# An antibody interface on a Myb-like protein

Our target is a Myb-like domain-containing protein from Phytophthora parasitica, possibly just one domain of it. The site spans helices and adjoining loops, where valines lie among polar and charged side chains. Our binder is an antibody Fv.

The target sequence: MASPPSTRATRGRGRPRNQDVDAVAASWNDEDVRVLFELRYKTMATRFEGAKTSKQVNEAWSLVASQLCVNRVKVFTTTQCRAKMG

The starting design: VH: QVQLQQSGPRLVRPSQTLSLTCAISGDSASITSSFWSWIRQSPSRGLEWLGRTHFFLYWLNDYAVSVKSRITVNPDTSRNQFTLQLNSVTPEDTALYYCARILKGPDGLREAFDYWGQGTLVTVSS VL: QSALTQPASVSGSPGQSITISCTGTSSDIGAYDFVSWYQQHPDKAPKVLLYEVSKRASGVSSRFSGSKSGNTASLTISGLQAEDQADYHCSSLTNDGHLVFGGGTKLTVL

Folding the sequences together gives this model.
């Protein structure tokens, strides 16, 4: 039930509990990855090519994550999608 | 508005292939516009999701682990229908089989079934 | 054996409230908030009551409500009526994009 105490820092981007919004680690199979590639490099290619700010890049990734979730019927966050490609 | 009409043999011998068809009709009932699943029901196991097909860029299929090695779901856009094929059946595959459409959720995720076929009781027996 | 555990039967009297539990794991009910409930009368296909834990499908009475805590989801039927006598099934999206069902609960209205 209870997880062991964590020594992580409670602030910043290091290991904050904001990983808590991803309560379950993403479960990637080959089809998930294939669809992610199609979304990033085909469906959304123009959005990434036209993105000039970090905000616009993040919005493009948010759209990728949204479409991936719908079409794979499971939850992936924007962060998880970006990390998988990275 | 959407109707799912099932057809196929009701008796199948062990080791053979179970094959069922789900024909889709009604307003806005194109096979490419929704997600479609096969579900079966037996007294010993209750309801059991078998798999799903939908079109996004190409036809995507997802199958339950318990049947993944034996199952195929085939869409047929020209007839607006999809089929279930389950190979190498045993008496454990005896069940009432349903096709169903997946309800679209508010955030676009698809998890629940709003339209069901009438059901086909398939008996696997020698 | 079903992936989700429901009581085999529950009963109640007209006007009362009853609750049906549905227990899974961190890989299904505990993974996301995508739990659905179905009502099934004899010789009929299941009919969706709730989706996304607590959202009612179109035309479903507000007497039906749903909740979830940890790995357990619950369906509550208030103001029990004779027509509520049926089988009730829960289902959950799994973290690998599949679906699992409970074993079903027979509700008897006395």
């Amino acid at each position: 039930m209870a997880s062991p105490p964590s020594t992580r820092a409670t602030r910043g981007r290091g290991r904050p509990r904001n990983q808590d919004v991803d309560a379950v680690a993403a479960s990637w199979n080959d089809e998930d990855v294939r669809v992610l590639f199609e979304l990033r490099y085909k469906t959304m290619a123009t959005r990434f090519e036209g993105a000039k700010t970090s905000k616009q890049v993040n919005e493009a990734w948010s759209l990728v994550a949204s479409q991936l979730c719908v079409n794979r019927v499971k939850v992936f966050t924007t962060t998880q999608c970006r990390a998988k490609m990275g | 508005q959407v109707q799912l009409q099932q057809s196929g043999p009701r008796l199948v011998r062990p080791s053979q292939t179970l094959s069922l068809t789900c024909a889709i009709s009604g307003d806005s009932a194109s096979i490419t516009s929704s997600f479609w699943s096969w579900i079966r029901q037996s007294p010993s196991r209750g309801l059991e999701w078998l798999g799903r097909t939908h079109f996004f860029l190409y036809w995507l299929n997802d199958y339950a682990v318990s049947v993944k090695s034996r199952i195929t779901v085939n869409p047929d856009t020209s007839r607006n229908q999809f089929t279930l094929q389950l190979n190498s059946v045993t008496p454990e595959d005896t069940a009432l089989y349903y096709c169903a459409r997946i309800l679209k959720g508010p955030d676009g995720l698809r998890e629940a079934f709003d339209y069901w076929g009438q059901g086909t009781l398939v008996t696997v027996s020698s | 054996q079903s992936a989700l555990t429901q009581p085999a039967s529950v009963s109640g009297s007209p006007g009362q409230s009853i609750t049906i539990s549905c227990t899974g794991t961190s890989s299904d009910i505990g993974a996301y908030d995508f739990v659905s409930w179905y009502q099934q009368h004899p010789d009929k296909a299941p009919k969706v009551l709730l989706y996304e834990v607590s959202k009612r499908a179109s035309g479903v009475s507000s007497r039906f409500s749903g909740s979830k805590s940890g790995n357990t989801a619950s369906l509550t039927i208030s103001g029990l009526q004779a027509e509520d006598q049926a089988d009730y099934h829960c289902s959950s999206l799994t973290n690998d994009g599949h679906l699992v069902f409970g074993g079903g609960t027979k509700l008897t209205v006395l």

Every structure and every effect on binding here is computed rather than measured, reflecting how a predictive model judges the interface. Numbering runs sequentially along each chain, and we compare each mutant with the parent, the best design so far.

## The heavy-chain loops around target Asn71

We begin in CDR-H2 with heavy-chain p.His54Gln, a large predicted loss. The histidine rests against target Asn71 and hydrogen-bonds to both its backbone and side chain. With glutamine, the antibody cannot be placed reliably. Perhaps the longer, more flexible linker leaves the polar group out of position. We keep the parent.

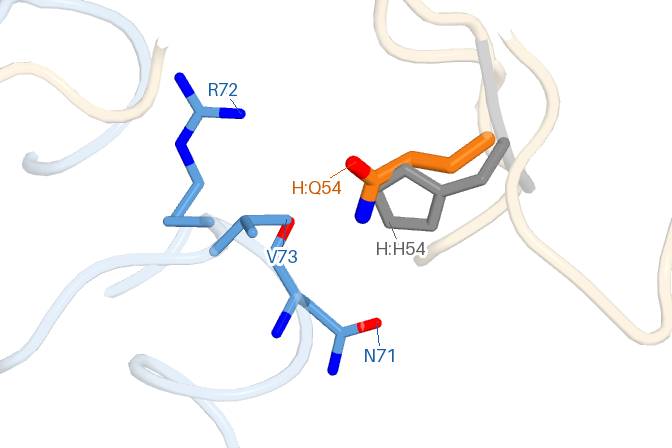
Heavy-chain p.His54Gln is overlaid on the parent's pose near target Asn71, Arg72 and Val73, with the old side chain gray, the new one orange and target residues blue. The close-ups each come from a single predicted structure, whose polar contacts are dashed; the text follows the consensus of the predictions, so the two can differ.

In CDR-H3, heavy-chain p.Leu109Trp is predicted to be harmless, with no clear benefit. Leucine grazes target Cys69, Val70, Lys74 and Val75, whereas tryptophan settles against Cys69, Val70 and Val73 in a shifted pose. The extra packing brings no evident advantage, so leucine stays.

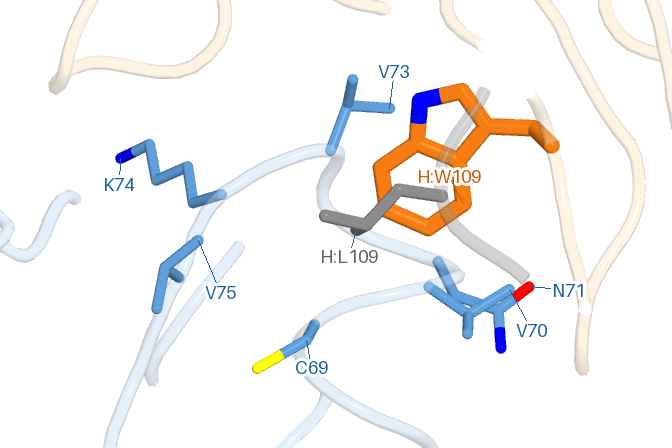
Heavy-chain p.Leu109Trp is shown beside target Cys69, Val70 and Val73.

Now we pair heavy-chain p.Phe35Ile in CDR-H1 with heavy-chain p.Gly108Ile in CDR-H3, and the modelled interaction gets stronger. The first replacement gives up target Asn71 but retains Val73. The second only brushes target Val70, as glycine does. As the antibody moves, heavy-chain Asp107 gains a hydrogen bond to target Gln67 and light-chain Tyr32 reaches target Val24, although heavy-chain Arg52 nears the similarly charged target Arg72. The new seating may explain the gain, but we cannot credit either replacement alone. Both go forward.

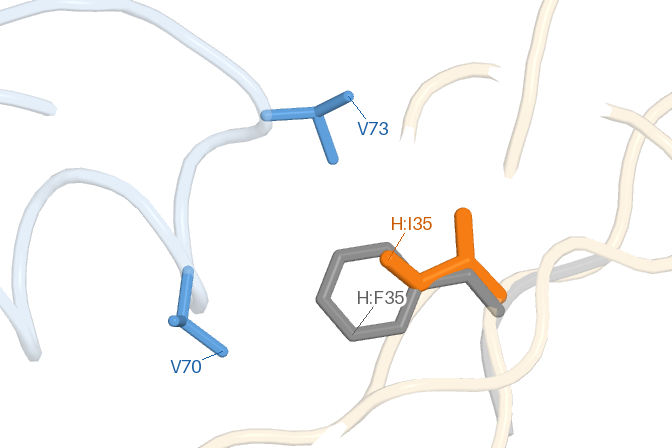
Heavy-chain p.Phe35Ile appears near target Val70 and Val73, with the old binder overlaid on the new pose.

Back in CDR-H2, heavy-chain p.Phe56Met is strongly disfavored by the calculation. Phenylalanine lies against target Val35, Leu39 and Asn71, while the mutant has no dependable pose. Methionine is hydrophobic too, so this helical patch probably needs the ring's broad, rigid shape. We retain phenylalanine.

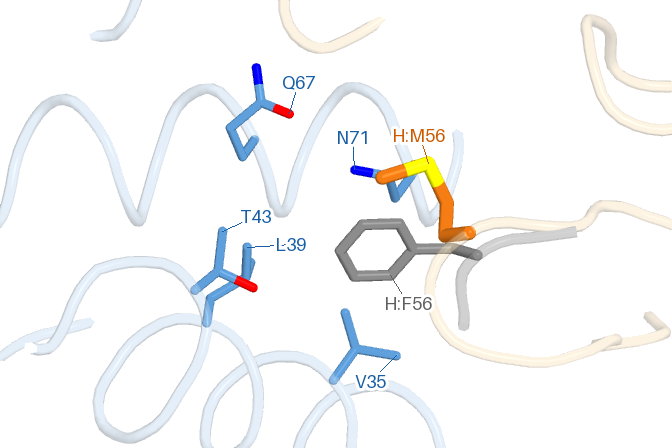
Heavy-chain p.Phe56Met is overlaid on the parent's pose by target Val35, Leu39 and Asn71.

## The light-chain loops and their heavy-chain neighbors

Light-chain p.Tyr32Gly, in CDR-L1, is expected to give a weaker binder. Tyrosine covers target Val24 and Val75, but glycine keeps no lasting contact, and heavy-chain Leu109 also loses target Lys74. Uncovering those nonpolar loop residues is the likely cost, and tyrosine stays.

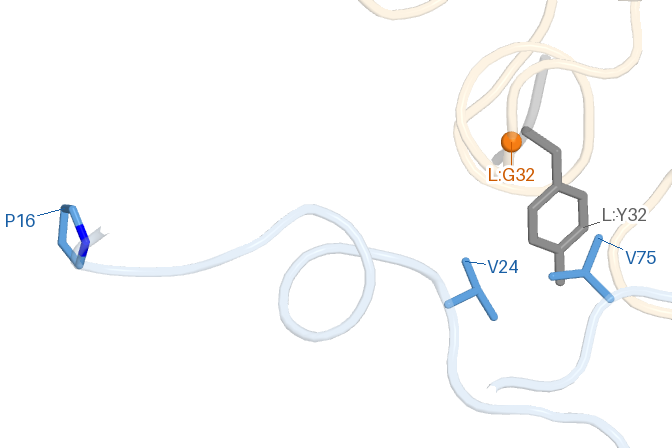
Light-chain p.Tyr32Gly is drawn with target Pro16, Val24 and Val75.

In CDR-L3, light-chain p.Asn95Thr brings a predicted gain. Both side chains lean on target Val24, though threonine's methyl group may suit a valine better. The pose also adjusts, separating heavy-chain Arg52 from target Arg72 and possibly easing repulsion. This mutant becomes the parent.

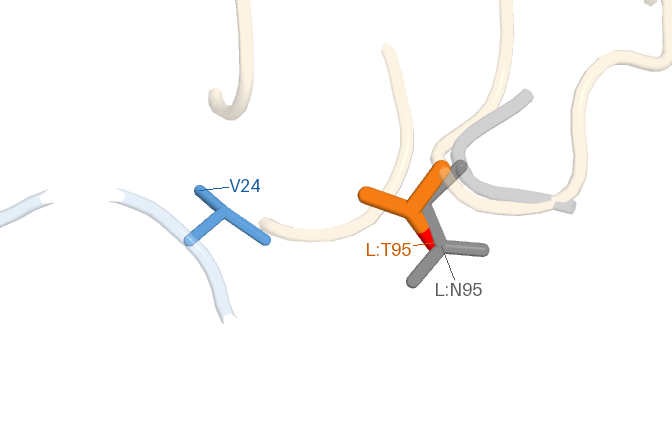
Light-chain p.Asn95Thr is shown next to target Val24.

Together, heavy-chain p.Leu60Ile in CDR-H2 and heavy-chain p.Arg110Lys in CDR-H3 are predicted to be harmful. Leucine's contact with target Val35 gives way to isoleucine's with Glu31, a less natural partner for a hydrocarbon. Lysine loses arginine's faint touch on target Val73. In the altered pose, heavy-chain Ile35 also leaves that valine, and heavy-chain Arg52 again approaches target Arg72. Either replacement could contribute, and we keep neither.

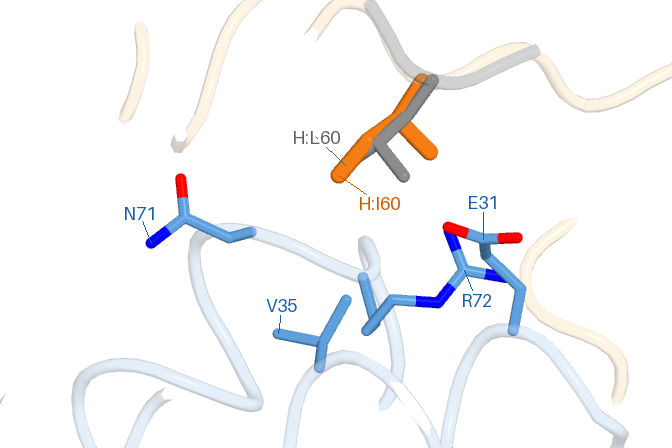
Heavy-chain p.Leu60Ile appears among target Glu31, Val35, Asn71 and Arg72.

With light-chain p.Gly97Tyr, the modelled interaction gets much weaker. This CDR-L3 glycine skims target Val73 and Lys74, and the mutant yields no trustworthy arrangement. There may be no room for a ring, or the loop may need glycine's backbone freedom. The parent stands.

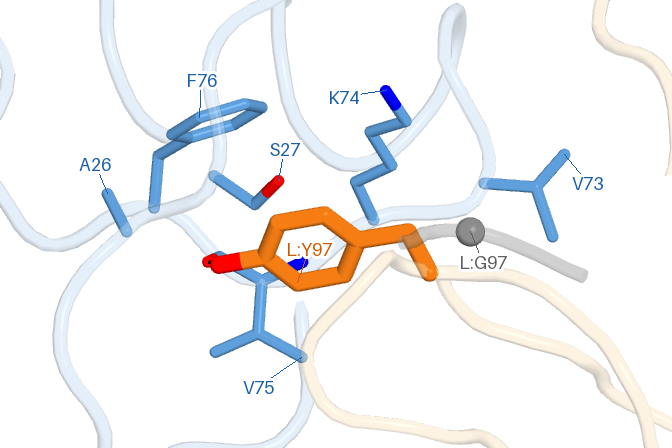
Light-chain p.Gly97Tyr is drawn near target Ser27, Val73 and Lys74.

## CDR-H2 and the loops over target Val73

Heavy-chain p.Phe56Val is another large predicted loss. The ring's packing against target Val35, Leu39 and Asn71 gives way to an uncertain pose. A short, branched side chain presumably cannot span that surface, so we set this mutant aside.

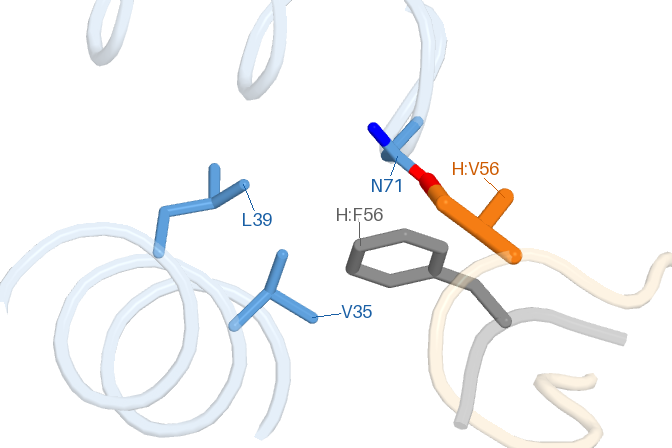
Heavy-chain p.Phe56Val is shown with target Val35, Leu39 and Asn71.

Heavy-chain p.His54Asn is favored by the calculation. In a shifted pose, asparagine preserves the hydrogen bond to the backbone of target Asn71 while giving up histidine's packing on that residue. Recall that glutamine, the same amide with an extra carbon, fares badly in an earlier parent. Reach seems to matter, since asparagine can place a polar atom much as histidine does. We carry it forward.

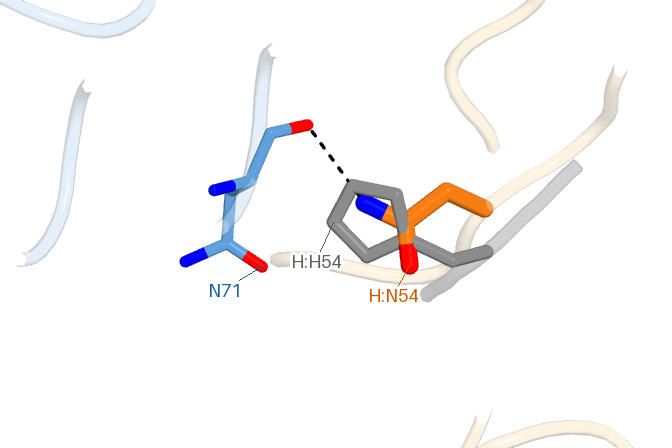
Heavy-chain p.His54Asn is drawn beside target Asn71.

In CDR-L3, light-chain p.Leu93Tyr is expected to make a far weaker binder. Either residue sits against target Val73, but tyrosine comes with a rearrangement. Heavy-chain Asn54 gains a hydrogen bond to target Asn71, and heavy-chain Ile108 meets target Val70. Meanwhile, heavy-chain Ile35, Lys104 and Pro106 lose contacts with target Val73, Val70 and Gln67, respectively. The larger ring may be unseating the heavy chain, so leucine remains.

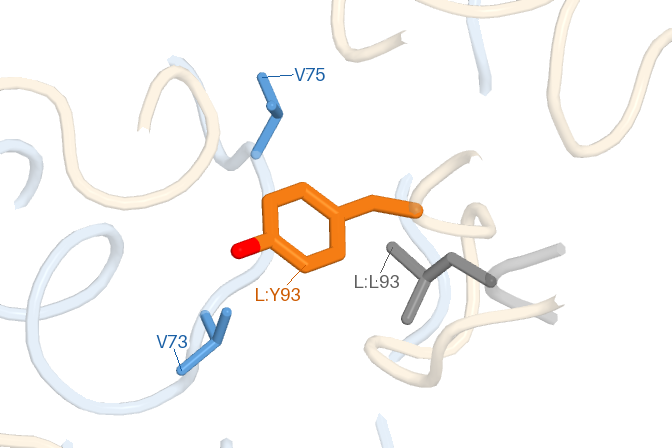
Light-chain p.Leu93Tyr appears with target Val73 and Val75.

The calculation disfavors heavy-chain p.Arg110Val. Arginine only just reaches target Val73, and valine makes no persistent contact. So small a difference does not really explain the result. We stay with arginine.

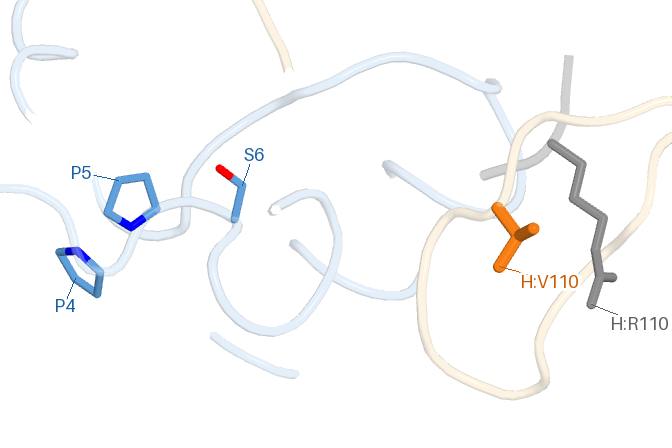
Heavy-chain p.Arg110Val is shown with target Pro4, Pro5 and Ser6.

## The heavy chain along target Gln67 to Arg72

Heavy-chain p.Phe56Asn is predicted to be very harmful. Asparagine hydrogen-bonds to target Gln67 instead of covering Val35, Leu39 and Asn71. The antibody shifts, bringing heavy-chain Leu60 onto target Asn71 and light-chain Thr95 onto target Val24, while heavy-chain Lys104 loses target Val70 and Asn71. The new contacts apparently cannot repay the lost ones, and the ring stays.

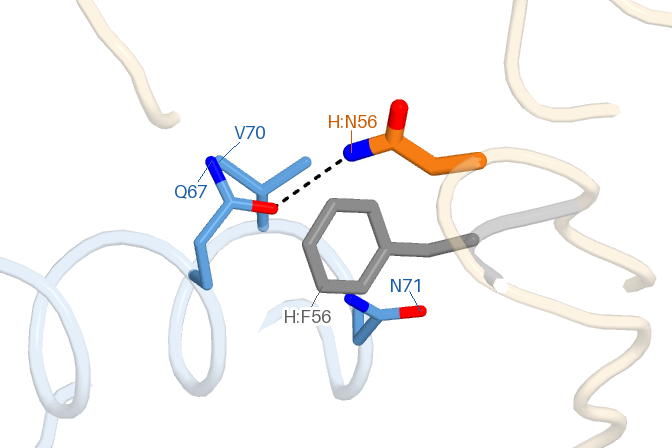
Heavy-chain p.Phe56Asn appears near target Gln67, Val70 and Asn71, with the old binder overlaid on the new pose.

Combining heavy-chain p.Gly105Asp and p.Ile108Asn in CDR-H3 leaves the modelled interaction about the same. Aspartate, like glycine, hardly reaches target Val70. Asparagine trades isoleucine's packing on target Arg13 for a glancing contact with Val70. As the pose moves, heavy-chain Asn54 gains a hydrogen bond to target Asn71 while heavy-chain Lys104 loses its own, and some packing on target Glu31 and Val70 disappears. These changes may offset one another or matter little. We keep the parent.

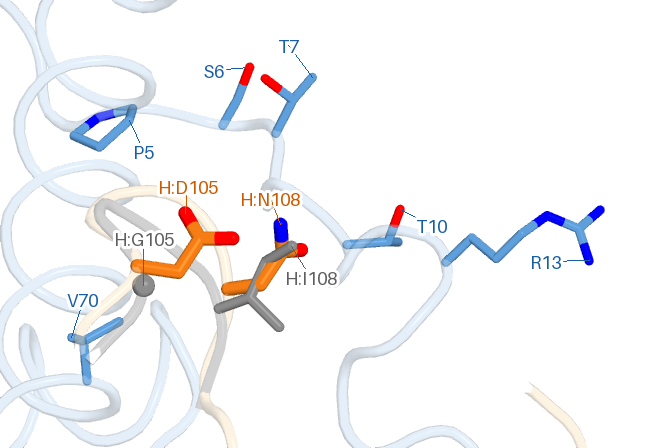
Heavy-chain p.Ile108Asn and p.Gly105Asp are drawn with target residues including Thr10, Arg13 and Val70.

Heavy-chain p.Arg52Asn in CDR-H2, together with heavy-chain p.Arg110Asp, produces a large predicted loss. In this parent, heavy-chain Arg52 hydrogen-bonds to the backbone of target Arg72, despite their like charges, and lies against target Val73. Asparagine merely grazes that valine, as does either residue at heavy-chain position 110. The shifted pose adds a hydrogen bond from heavy-chain Asn54 to target Asn71, but heavy-chain Tyr58 and Leu109 lose packing on target Glu31 and Lys74. Any relief from repulsion seems outweighed, though we cannot divide the blame. Neither replacement is kept.

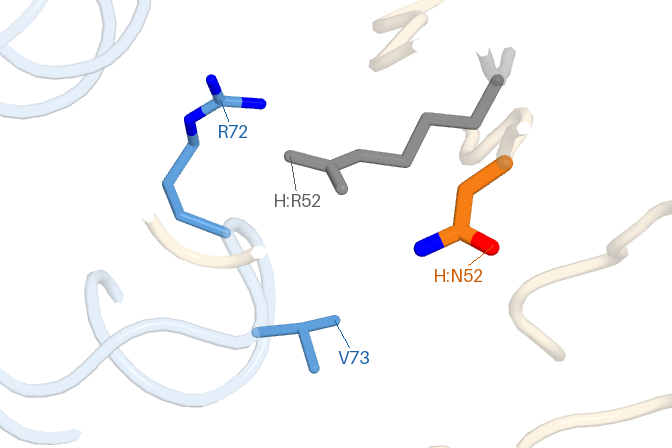
Heavy-chain p.Arg52Asn is shown beside target Arg72 and Val73.

The mutant carrying heavy-chain p.Phe56His and light-chain p.Gly97Ala is strongly disfavored by the calculation. In the parent, phenylalanine covers target Val35, Leu39 and Asn71, and glycine skirts target Arg72, Val73 and Lys74. The mutant cannot be positioned with confidence. A more polar ring, an added methyl group or both could be responsible, and we adopt neither.

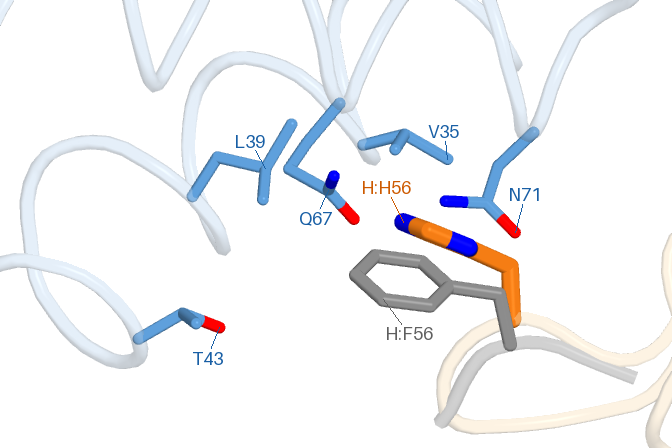
Heavy-chain p.Phe56His is overlaid on the parent's pose near target Val35, Leu39 and Asn71.

## The whole interface

Our best design carries heavy-chain p.Phe35Ile, p.His54Asn and p.Gly108Ile with light-chain p.Asn95Thr. Its interface is confidently modelled, and it is expected to be a much stronger binder than the start.

Its sequence: VH: QVQLQQSGPRLVRPSQTLSLTCAISGDSASITSSIWSWIRQSPSRGLEWLGRTNFFLYWLNDYAVSVKSRITVNPDTSRNQFTLQLNSVTPEDTALYYCARILKGPDILREAFDYWGQGTLVTVSS VL: QSALTQPASVSGSPGQSITISCTGTSSDIGAYDFVSWYQQHPDKAPKVLLYEVSKRASGVSSRFSGSKSGNTASLTISGLQAEDQADYHCSSLTTDGHLVFGGGTKLTVL

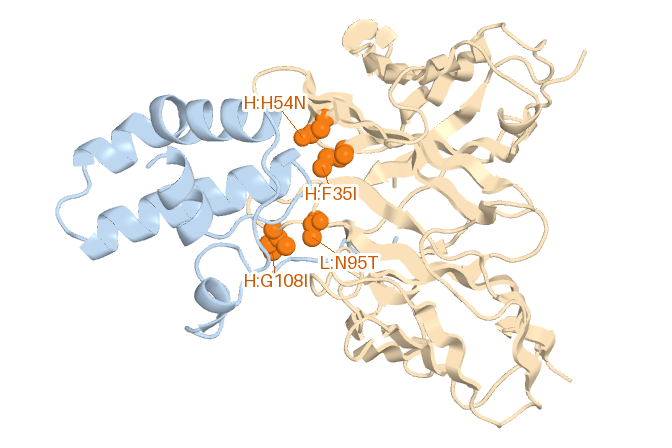
The final complex shows the target in pale blue and the binder in pale orange, with side chains that differ from the start as orange spheres.

So what does this target want? On its helical patch at Val35 and Leu39, the predictions favor phenylalanine at heavy-chain position 56 over flexible, smaller or polar alternatives. At the backbone of target Asn71, they favor the short amide of heavy-chain Asn54. Around target Val73, the preferred design places heavy-chain Ile35 and light-chain Leu93, both aliphatic, beside the long heavy-chain Arg52. Toward target Val24 and Val75, the predictions favor the ring of light-chain Tyr32, with threonine at light-chain position 95. Heavy-chain Tyr58 hydrogen-bonds to target Glu31 and Arg34, and heavy-chain Asp62 forms a salt bridge with target Arg72, though no mutant tests either.

The predictions argue against glutamine at heavy-chain position 54, against giving up heavy-chain Arg110, and against bulky rings at light-chain positions 93 and 97. They also favor judging a replacement by the whole interface, because a new hydrogen bond can arrive at the expense of packing elsewhere.